# Side-chain recognition between a minibinder and SepF

The target was the archaeal cell division protein SepF.

Target sequence: MEKQQEKTIYLKAYPIRSYDDVKRIKDDVSSGNIVIIRFTPLVKKSLDELSKSVDELYKFVMALGGDIARLGEDRIVITPPGIKIYRESGLKY

Starting binder sequence: MAKKKKKKKKKLTKEELAELFLEFLKKLEEEGDVEKVLEEFMEKYGLTDEQAELFRKMYLKILKFPR

Co-folded model of the target and the binder:
Amino acid sequence: MEKQQEKTIYLKAYPIRSYDDVKRIKDDVSSGNIVIIRFTPLVKKSLDELSKSVDELYKFVMALGGDIARLGEDRIVITPPGIKIYRESGLKY
Amino acid sequence: MAKKKKKKKKKLTKEELAELFLEFLKKLEEEGDVEKVLEEFMEKYGLTDEQAELFRKMYLKILKFPR
């Protein structure tokens, strides 16, 4: 029996192209993976769908105990429980 | 080949709205005052109240965190 964590945690990055992709994102995060979505394609398709997707992902993350934040200009990172997104208000070296 | 001058009463296309949203996020990096930028965008680009509220909600809810 291995006491060290052997489970691979994936960092999965892919676009969100429609609201239907939310299920896959939830499944990936629920499986213990970090998901980075590029939301530009969904912005171009429908801001209403993006809004619905972001709202649902936010509620999902809050219920799951994970974290969610914007990453760069056009990406959102979603993390499972136990992985927090570090937020720093200033530039540090 | 951009013959866009005849649309004086602009209705934002989906493409225009999408680009404005991305510009809005970029402008907020510089300004930081979401209401000021929204008013500017509404006046300059003709956002509806509903579109401006959509921008606000998305930004304040999840997208305002540092990159």

All structures and binding outcomes here were computed, and none was tested by experiment.

## The hydrophobic faces of binder helices 1 and 3

The first mutant combined F21I and P66W. In the starting design, which served as the current lead, binder Phe21 rested against target Val43 and Leu47, while Pro66 grazed target Arg70. The predicted effect on binding was negative. No reliable bound arrangement emerged, so the loss of one ring could not be distinguished from the addition of another.

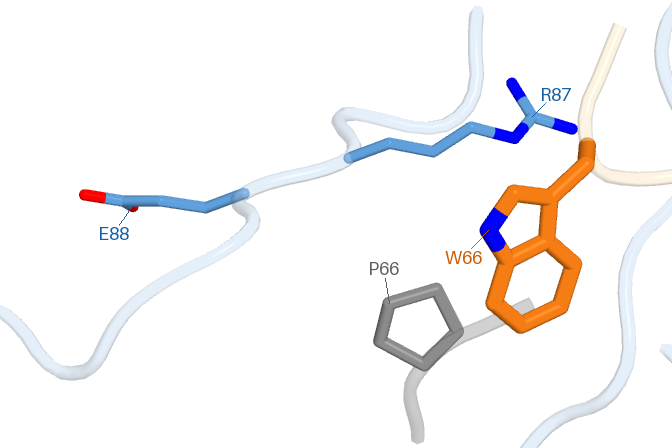
P66W is overlaid on the earlier pose near target Arg87 and Glu88, with the old side chain gray, the new one orange and target residues blue. Only one of the repeated predictions is pictured each time, with dashes for its possible hydrogen bonds; a bond that most other predictions lack is treated as absent in the text.

F21Q and L25I replaced the same phenylalanine along with binder Leu25, which lay against target Phe39 and Arg70. The bottom line was poorer predicted binding, without a trustworthy pose. Both mutants so far had removed Phe21, suggesting that its ring suited the target's aliphatic patch.

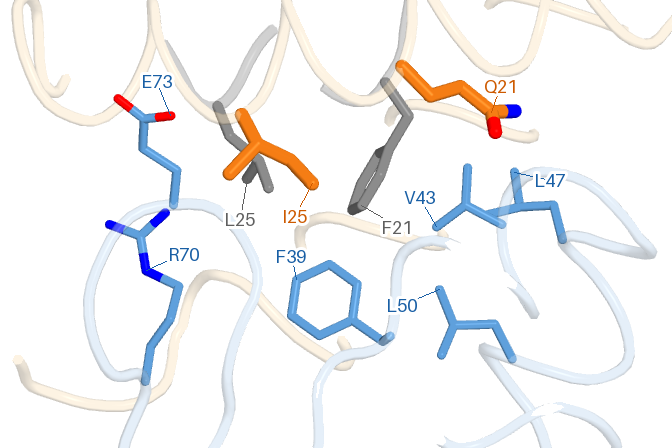
F21Q and L25I appear with target Phe39, Val43, Leu47 and Arg70.

A18F and I62T altered binder Ala18, which touched target Val43 and Lys44, and Ile62, which met target Val54 and Ile68. This mutant lost predicted affinity and could not be placed with confidence. Crowding at position 18 or reduced hydrophobic cover at 62 could have been responsible.

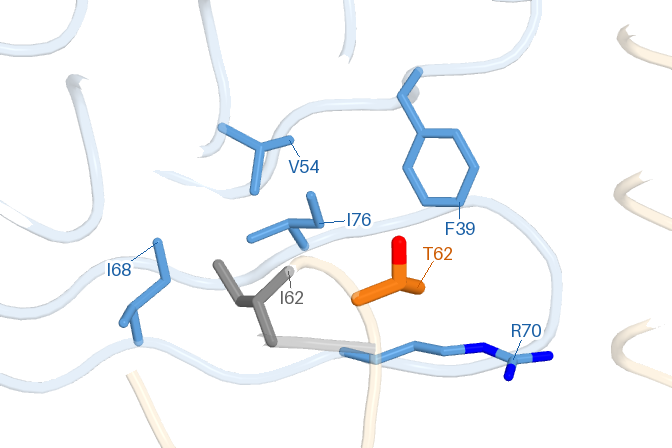
I62T is overlaid on the earlier pose near target Val54, Ile68 and Arg70.

E29N and L54T changed two marginal contacts: binder Glu29 brushed target Arg70, and Leu54 skimmed target Leu47, Asp48 and Ser51. The computed effect was about neutral, and neither replacement was kept. Asn29 hydrogen-bonded to target Arg70, while Thr54 remained peripheral. Binder Phe21 gained target Leu50 as Phe65 lost target Arg87, so gains and losses may have cancelled.

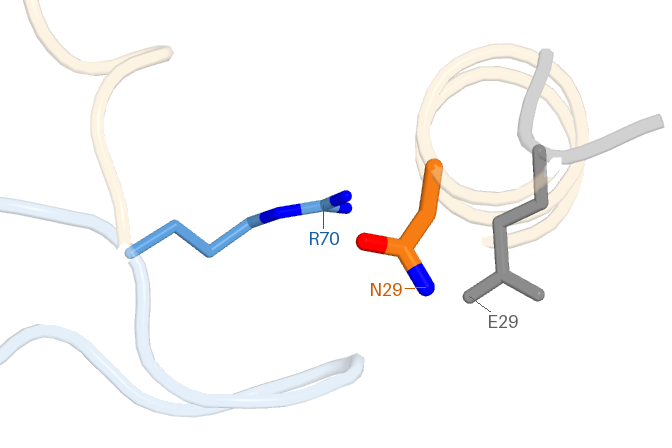
E29N is shown beside target Arg70.

L63F and R67K replaced binder Leu63, nestled against target Phe39, Arg70 and Ile76, and Arg67, which had no lasting partner. Predicted binding was essentially unaffected, and the current lead stood. Phe63 retained only target Arg70, while binder Phe65 exchanged target Arg87 for Tyr58 and Ile68, perhaps compensating.

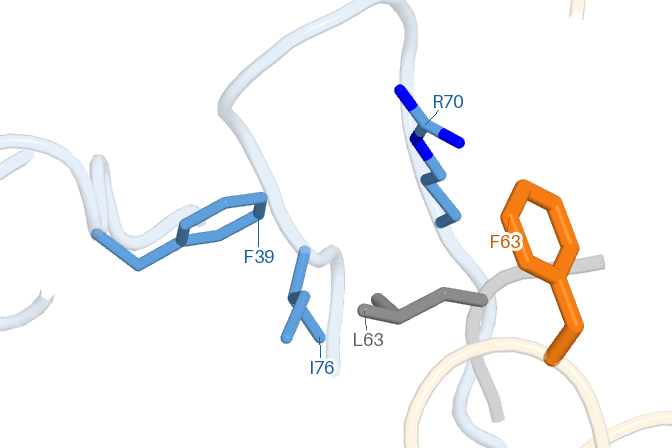
L63F is shown with target Phe39, Arg70 and Ile76.

L25Q and K61I changed the leucine beside target Phe39 and binder Lys61, which formed a salt bridge with target Asp55 and leaned on Tyr58. The mutant lost predicted affinity and had no dependable pose. Isoleucine cannot form that bridge, and glutamine offers less nonpolar surface than leucine, so either might have mattered.

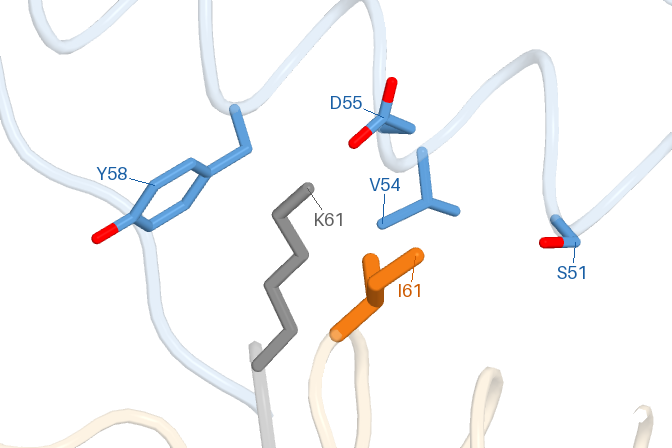
K61I appears with target Ser51, Val54, Asp55 and Tyr58.

K61E and L63E put acids in place of that bridging lysine and the leucine touching target Phe39, Arg70 and Ile76. The predicted effect was negative, and the bound geometry was uncertain. Repulsion from target Asp55 and a charge among hydrophobic groups were both plausible costs.

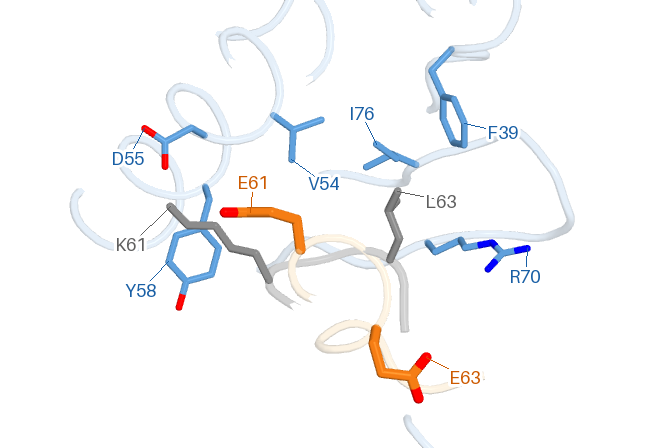
K61E and L63E are overlaid on the earlier pose near target Phe39, Asp55, Arg70 and Ile76.

A18L and L54V enlarged the binder alanine beside target Val43 and Lys44 and shortened the leucine near target Asp48. The result was poorer predicted binding, with no convincing pose. Together with the A18F mutant, this hinted at limited room around position 18, although neither enlargement was tested alone.

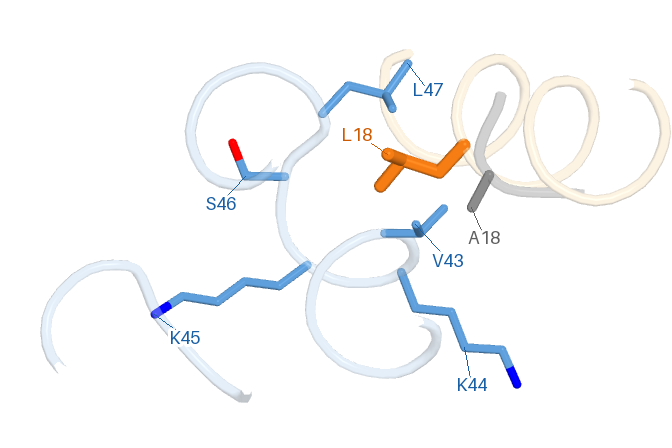
A18L is shown with target Val43, Lys44 and Leu47.

## Binder helix 3 along target Leu47 to Tyr58

M58L and P66N replaced binder Met58, which contacted target Leu50 and Ser51, and the proline near target Arg70. The mutant gained predicted affinity and became the current lead. Leu58 kept both partners and added target Leu47, whereas Asn66 made only glancing contacts.

Nearby, binder Phe21 reached target Leu50, Lys61 hydrogen-bonded to target Ser51, and Phe65 met target Val54, although some packing against target Arg70 and Arg87 disappeared. A closer fit at 58 or release of proline's backbone constraint could have helped.

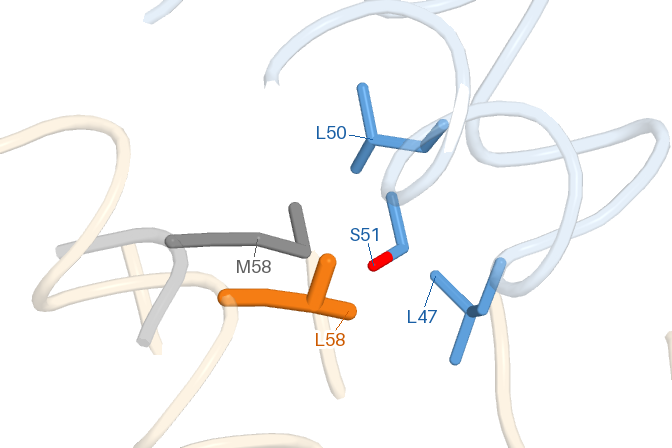
M58L appears with target Leu47, Leu50 and Ser51.

K64Y and F65I came next. Binder Lys64 lay against target Tyr58, while Phe65 touched target Val54, Tyr58, Ile68, Ala69 and Ile76 and made a backbone hydrogen bond to Arg87. The effect on modelled binding was negative, leaving no reliable pose. Isoleucine probably could not span the ring's broad site, though the tyrosine may also have interfered.

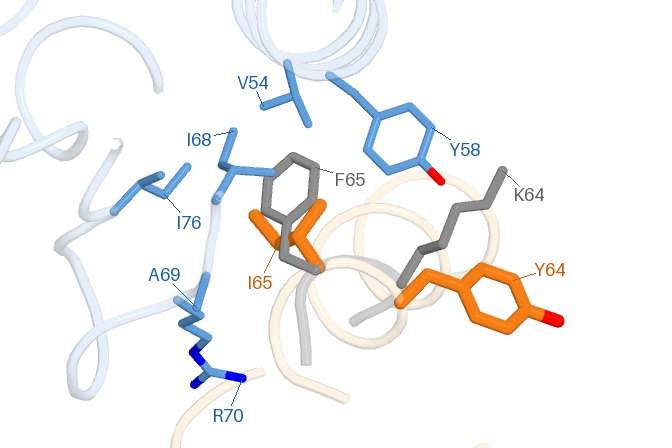
F65I and K64Y are shown with target Val54, Tyr58, Ile68 and Ile76.

E29R and L58M reversed the charge of binder Glu29, then just brushing target Gly72 and Glu73, and restored methionine where leucine met target Leu47, Leu50 and Ser51. The bottom line was poorer predicted binding and an unresolved complex. The reversion may have loosened packing, or target Arg70 may have repelled the new arginine.

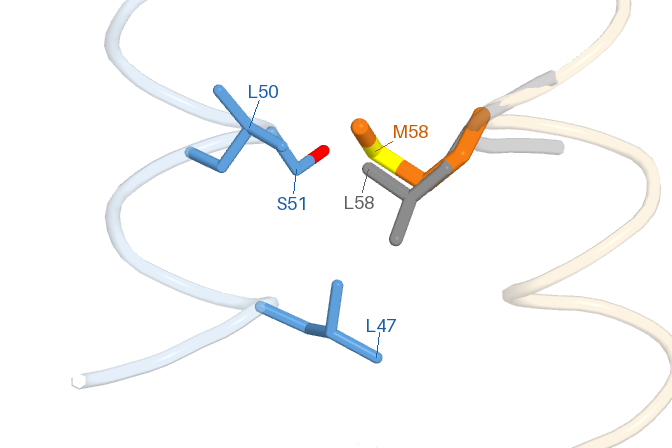
L58M is shown beside target Leu47, Leu50 and Ser51.

## The surfaces around target Phe39 and Tyr58

E15D and L22M changed binder Glu15, which had no persistent contact, and Leu22, which rested on target Thr40 and Val43. This mutant gained predicted affinity, and both replacements were carried forward. Met22 touched target Phe39, Val43 and Asp74; binder Phe55 regained target Leu47, while Phe21 lost target Leu50. Methionine's flexible reach offered a likely explanation, but its contribution was not isolated.

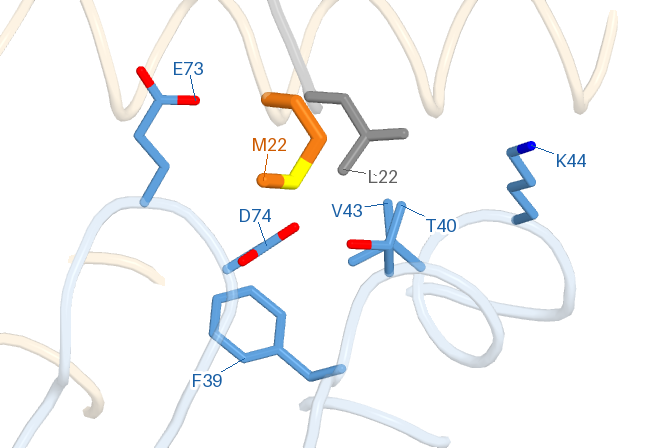
L22M appears with target Phe39, Thr40, Val43 and Asp74.

L25Q and K64R replaced binder Leu25, still against target Phe39 and Arg70, and Lys64, against target Tyr58. The predicted effect was strongly negative. Gln25 hydrogen-bonded to target Arg70 and the Glu73 backbone but left Phe39. Binder Arg64 found no steady partner, and Met22 lost target Val43. The new polar bonds apparently did not repay the lost packing.

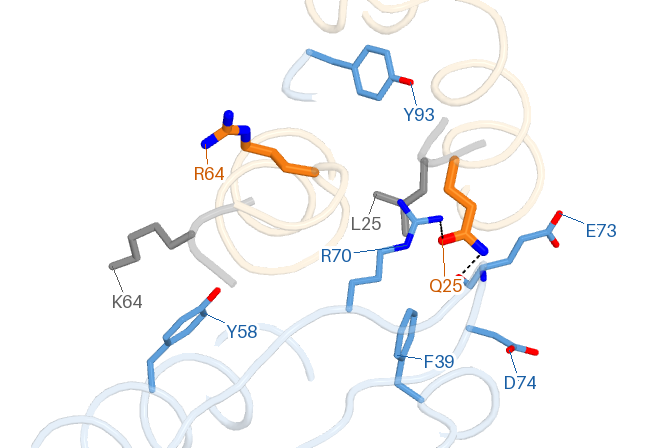
L25Q and K64R are shown with target Phe39, Tyr58, Arg70 and Glu73.

L25Q was then paired with E29D, which shortened a binder glutamate that by now formed a salt bridge with target Arg70. Predicted binding was poorer. Asp29 preserved the bridge, while Gln25 again bonded to the backbone of target Glu73 and gave up Phe39, making lost hydrophobic cover the likelier cause.

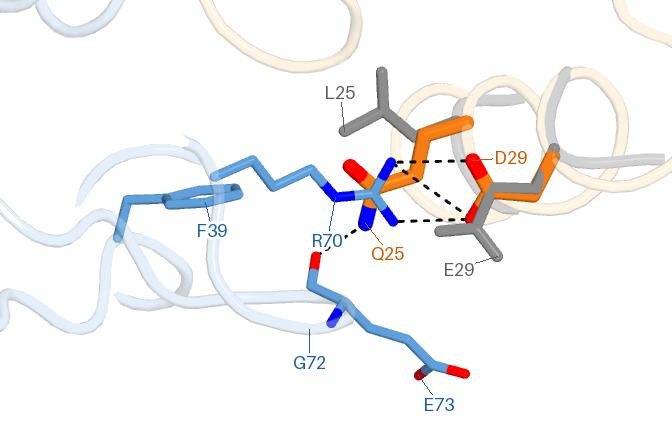
L25Q and E29D appear with target Phe39, Arg70 and Glu73.

E29D and K64R were combined next, at the binder positions facing target Arg70 and Tyr58. The mutant gained predicted affinity and became the current lead. Both contacts survived, and binder Lys26 settled against target Glu73, though this hardly explained the gain. Because each replacement had fared badly alongside L25Q, the glutamine was the probable liability in those pairs.

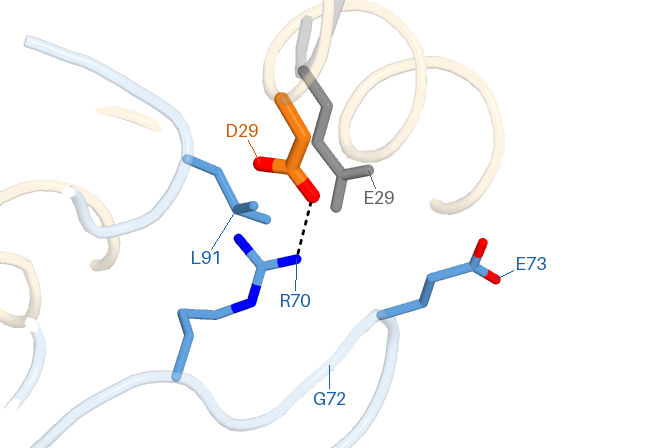
E29D is shown with target Arg70, Gly72 and Glu73.

F65V and N66Q changed the binder ring spanning target Val54, Tyr58, Ile68, Ala69 and Ile76, and the asparagine grazing target Arg87. The computed effect on binding was sharply negative. Val65 reached only target Ile68 and Ala69, and Gln66 held no contact. Binder Lys61 traded target Ser51 for a bridge to Asp55, and packing on target Arg70 and Glu73 diminished. As with isoleucine, a smaller branched residue at 65 seemed unable to fill the site.

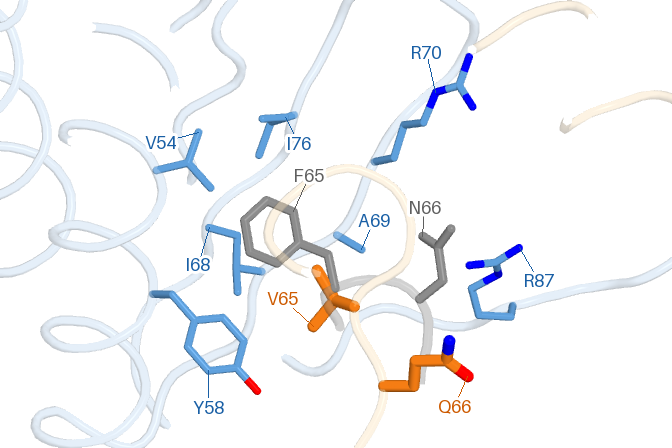
F65V and N66Q appear with target Val54, Tyr58, Ile68, Ala69 and Arg87.

## The acidic edge at target Asp48 and Asp55

L25Q and K61R replaced binder Leu25, touching target Phe39, and Lys61, hydrogen-bonded to target Ser51. The outcome was much poorer predicted binding. Arg61 met target Val54 and bridged to Asp55, and Gln25 bonded to target Arg70, but binder Met22 lost target Phe39, Val43 and Asp74. Once more, added polar contacts appeared insufficient when packing around target Phe39 came apart.

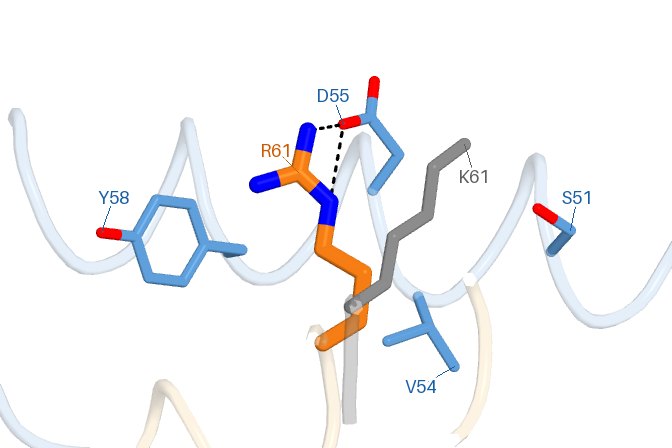
K61R is shown with target Ser51, Val54, Asp55 and Tyr58.

K4V, L54K and L58F were made together. Binder Lys4 lay in a loop without steady target contact, Leu54 touched target Leu47, and Leu58 met target Leu47, Leu50 and Ser51. The mutant gained predicted affinity, and all three replacements entered the current lead.

Lys54 kept target Leu47 and added a salt bridge to Asp48, a pairing suited to lysine's nonpolar stem and charged tip. Phe58 spanned target Phe39, Leu50 and Val54, while Val4 remained uninvolved. Binder Asp15 also bridged to target Lys44, although Ala18 and Met22 lost target Val43. Better charge matching and a fuller core may both have contributed.

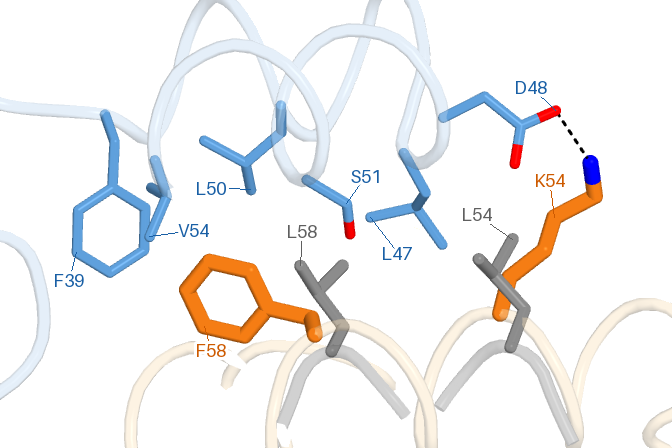
L58F and L54K appear with target Phe39, Leu47, Asp48, Leu50 and Val54.

A18V, K26L and K54N changed binder Ala18, against target Lys44, and the lysines that bridged to target Glu73 and Asp48, respectively. The predicted effect was strongly negative, and no credible pose remained. Removing both charges could have been costly, as could enlarging position 18 again.

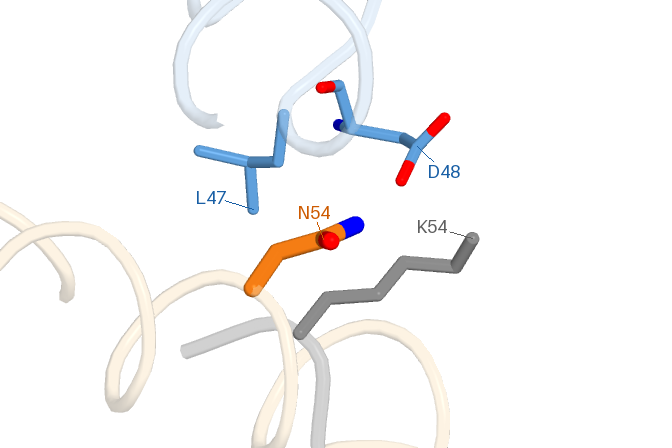
K54N is shown beside target Leu47 and Asp48.

## The assembled interface

The best design overall was the mutant that introduced K4V, L54K and L58F, having inherited E15D, L22M, E29D, K64R and P66N. Its predicted binding was far better than that of the starting design, and its interface was modelled with confidence.

Final binder sequence: MAKVKKKKKKKLTKDELAELFMEFLKKLDEEGDVEKVLEEFMEKYGLTDEQAEKFRKFYLKILRFNR

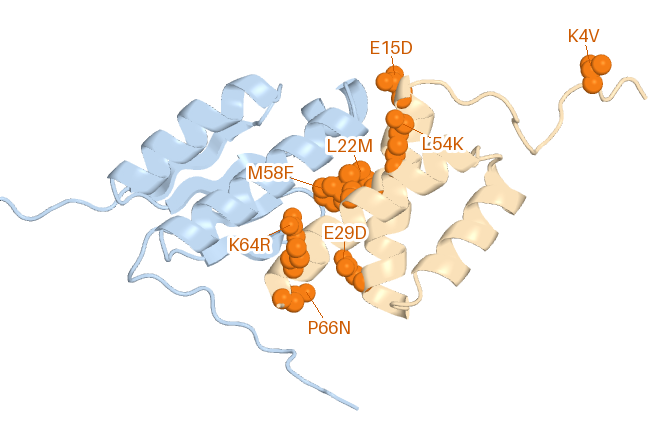
The final complex shows the target in pale blue and the binder in pale orange, with side chains that differ from the start as orange spheres.

The predictions favored a broad hydrophobic face built from binder helices 1 and 3. Phe21 covered target Val43, Leu47 and Leu50; Met22, Leu25 and Phe58 converged on target Phe39; and Phe65 filled the site lined by target Val54, Tyr58, Ile68, Ala69 and Ile76. Binder Phe55 and Ile62 added packing against target Leu47 and Arg70, respectively.

Around that face, the predictions favored complementary charges: acids at binder positions 15 and 29 opposite target Lys44 and Arg70, lysines at 26 and 54 opposite target Glu73 and Asp48, and basic residues at 61 and 64 beside target Asp55.

Since replacements always came in groups, the cautions remained inferences. The predictions argued against enlarging binder Ala18, removing the rings at 21 or 65, and stripping or reversing the bridging charges. Most consistently, they disfavored glutamine at 25, even when it made new hydrogen bonds, and favored keeping leucine against target Phe39.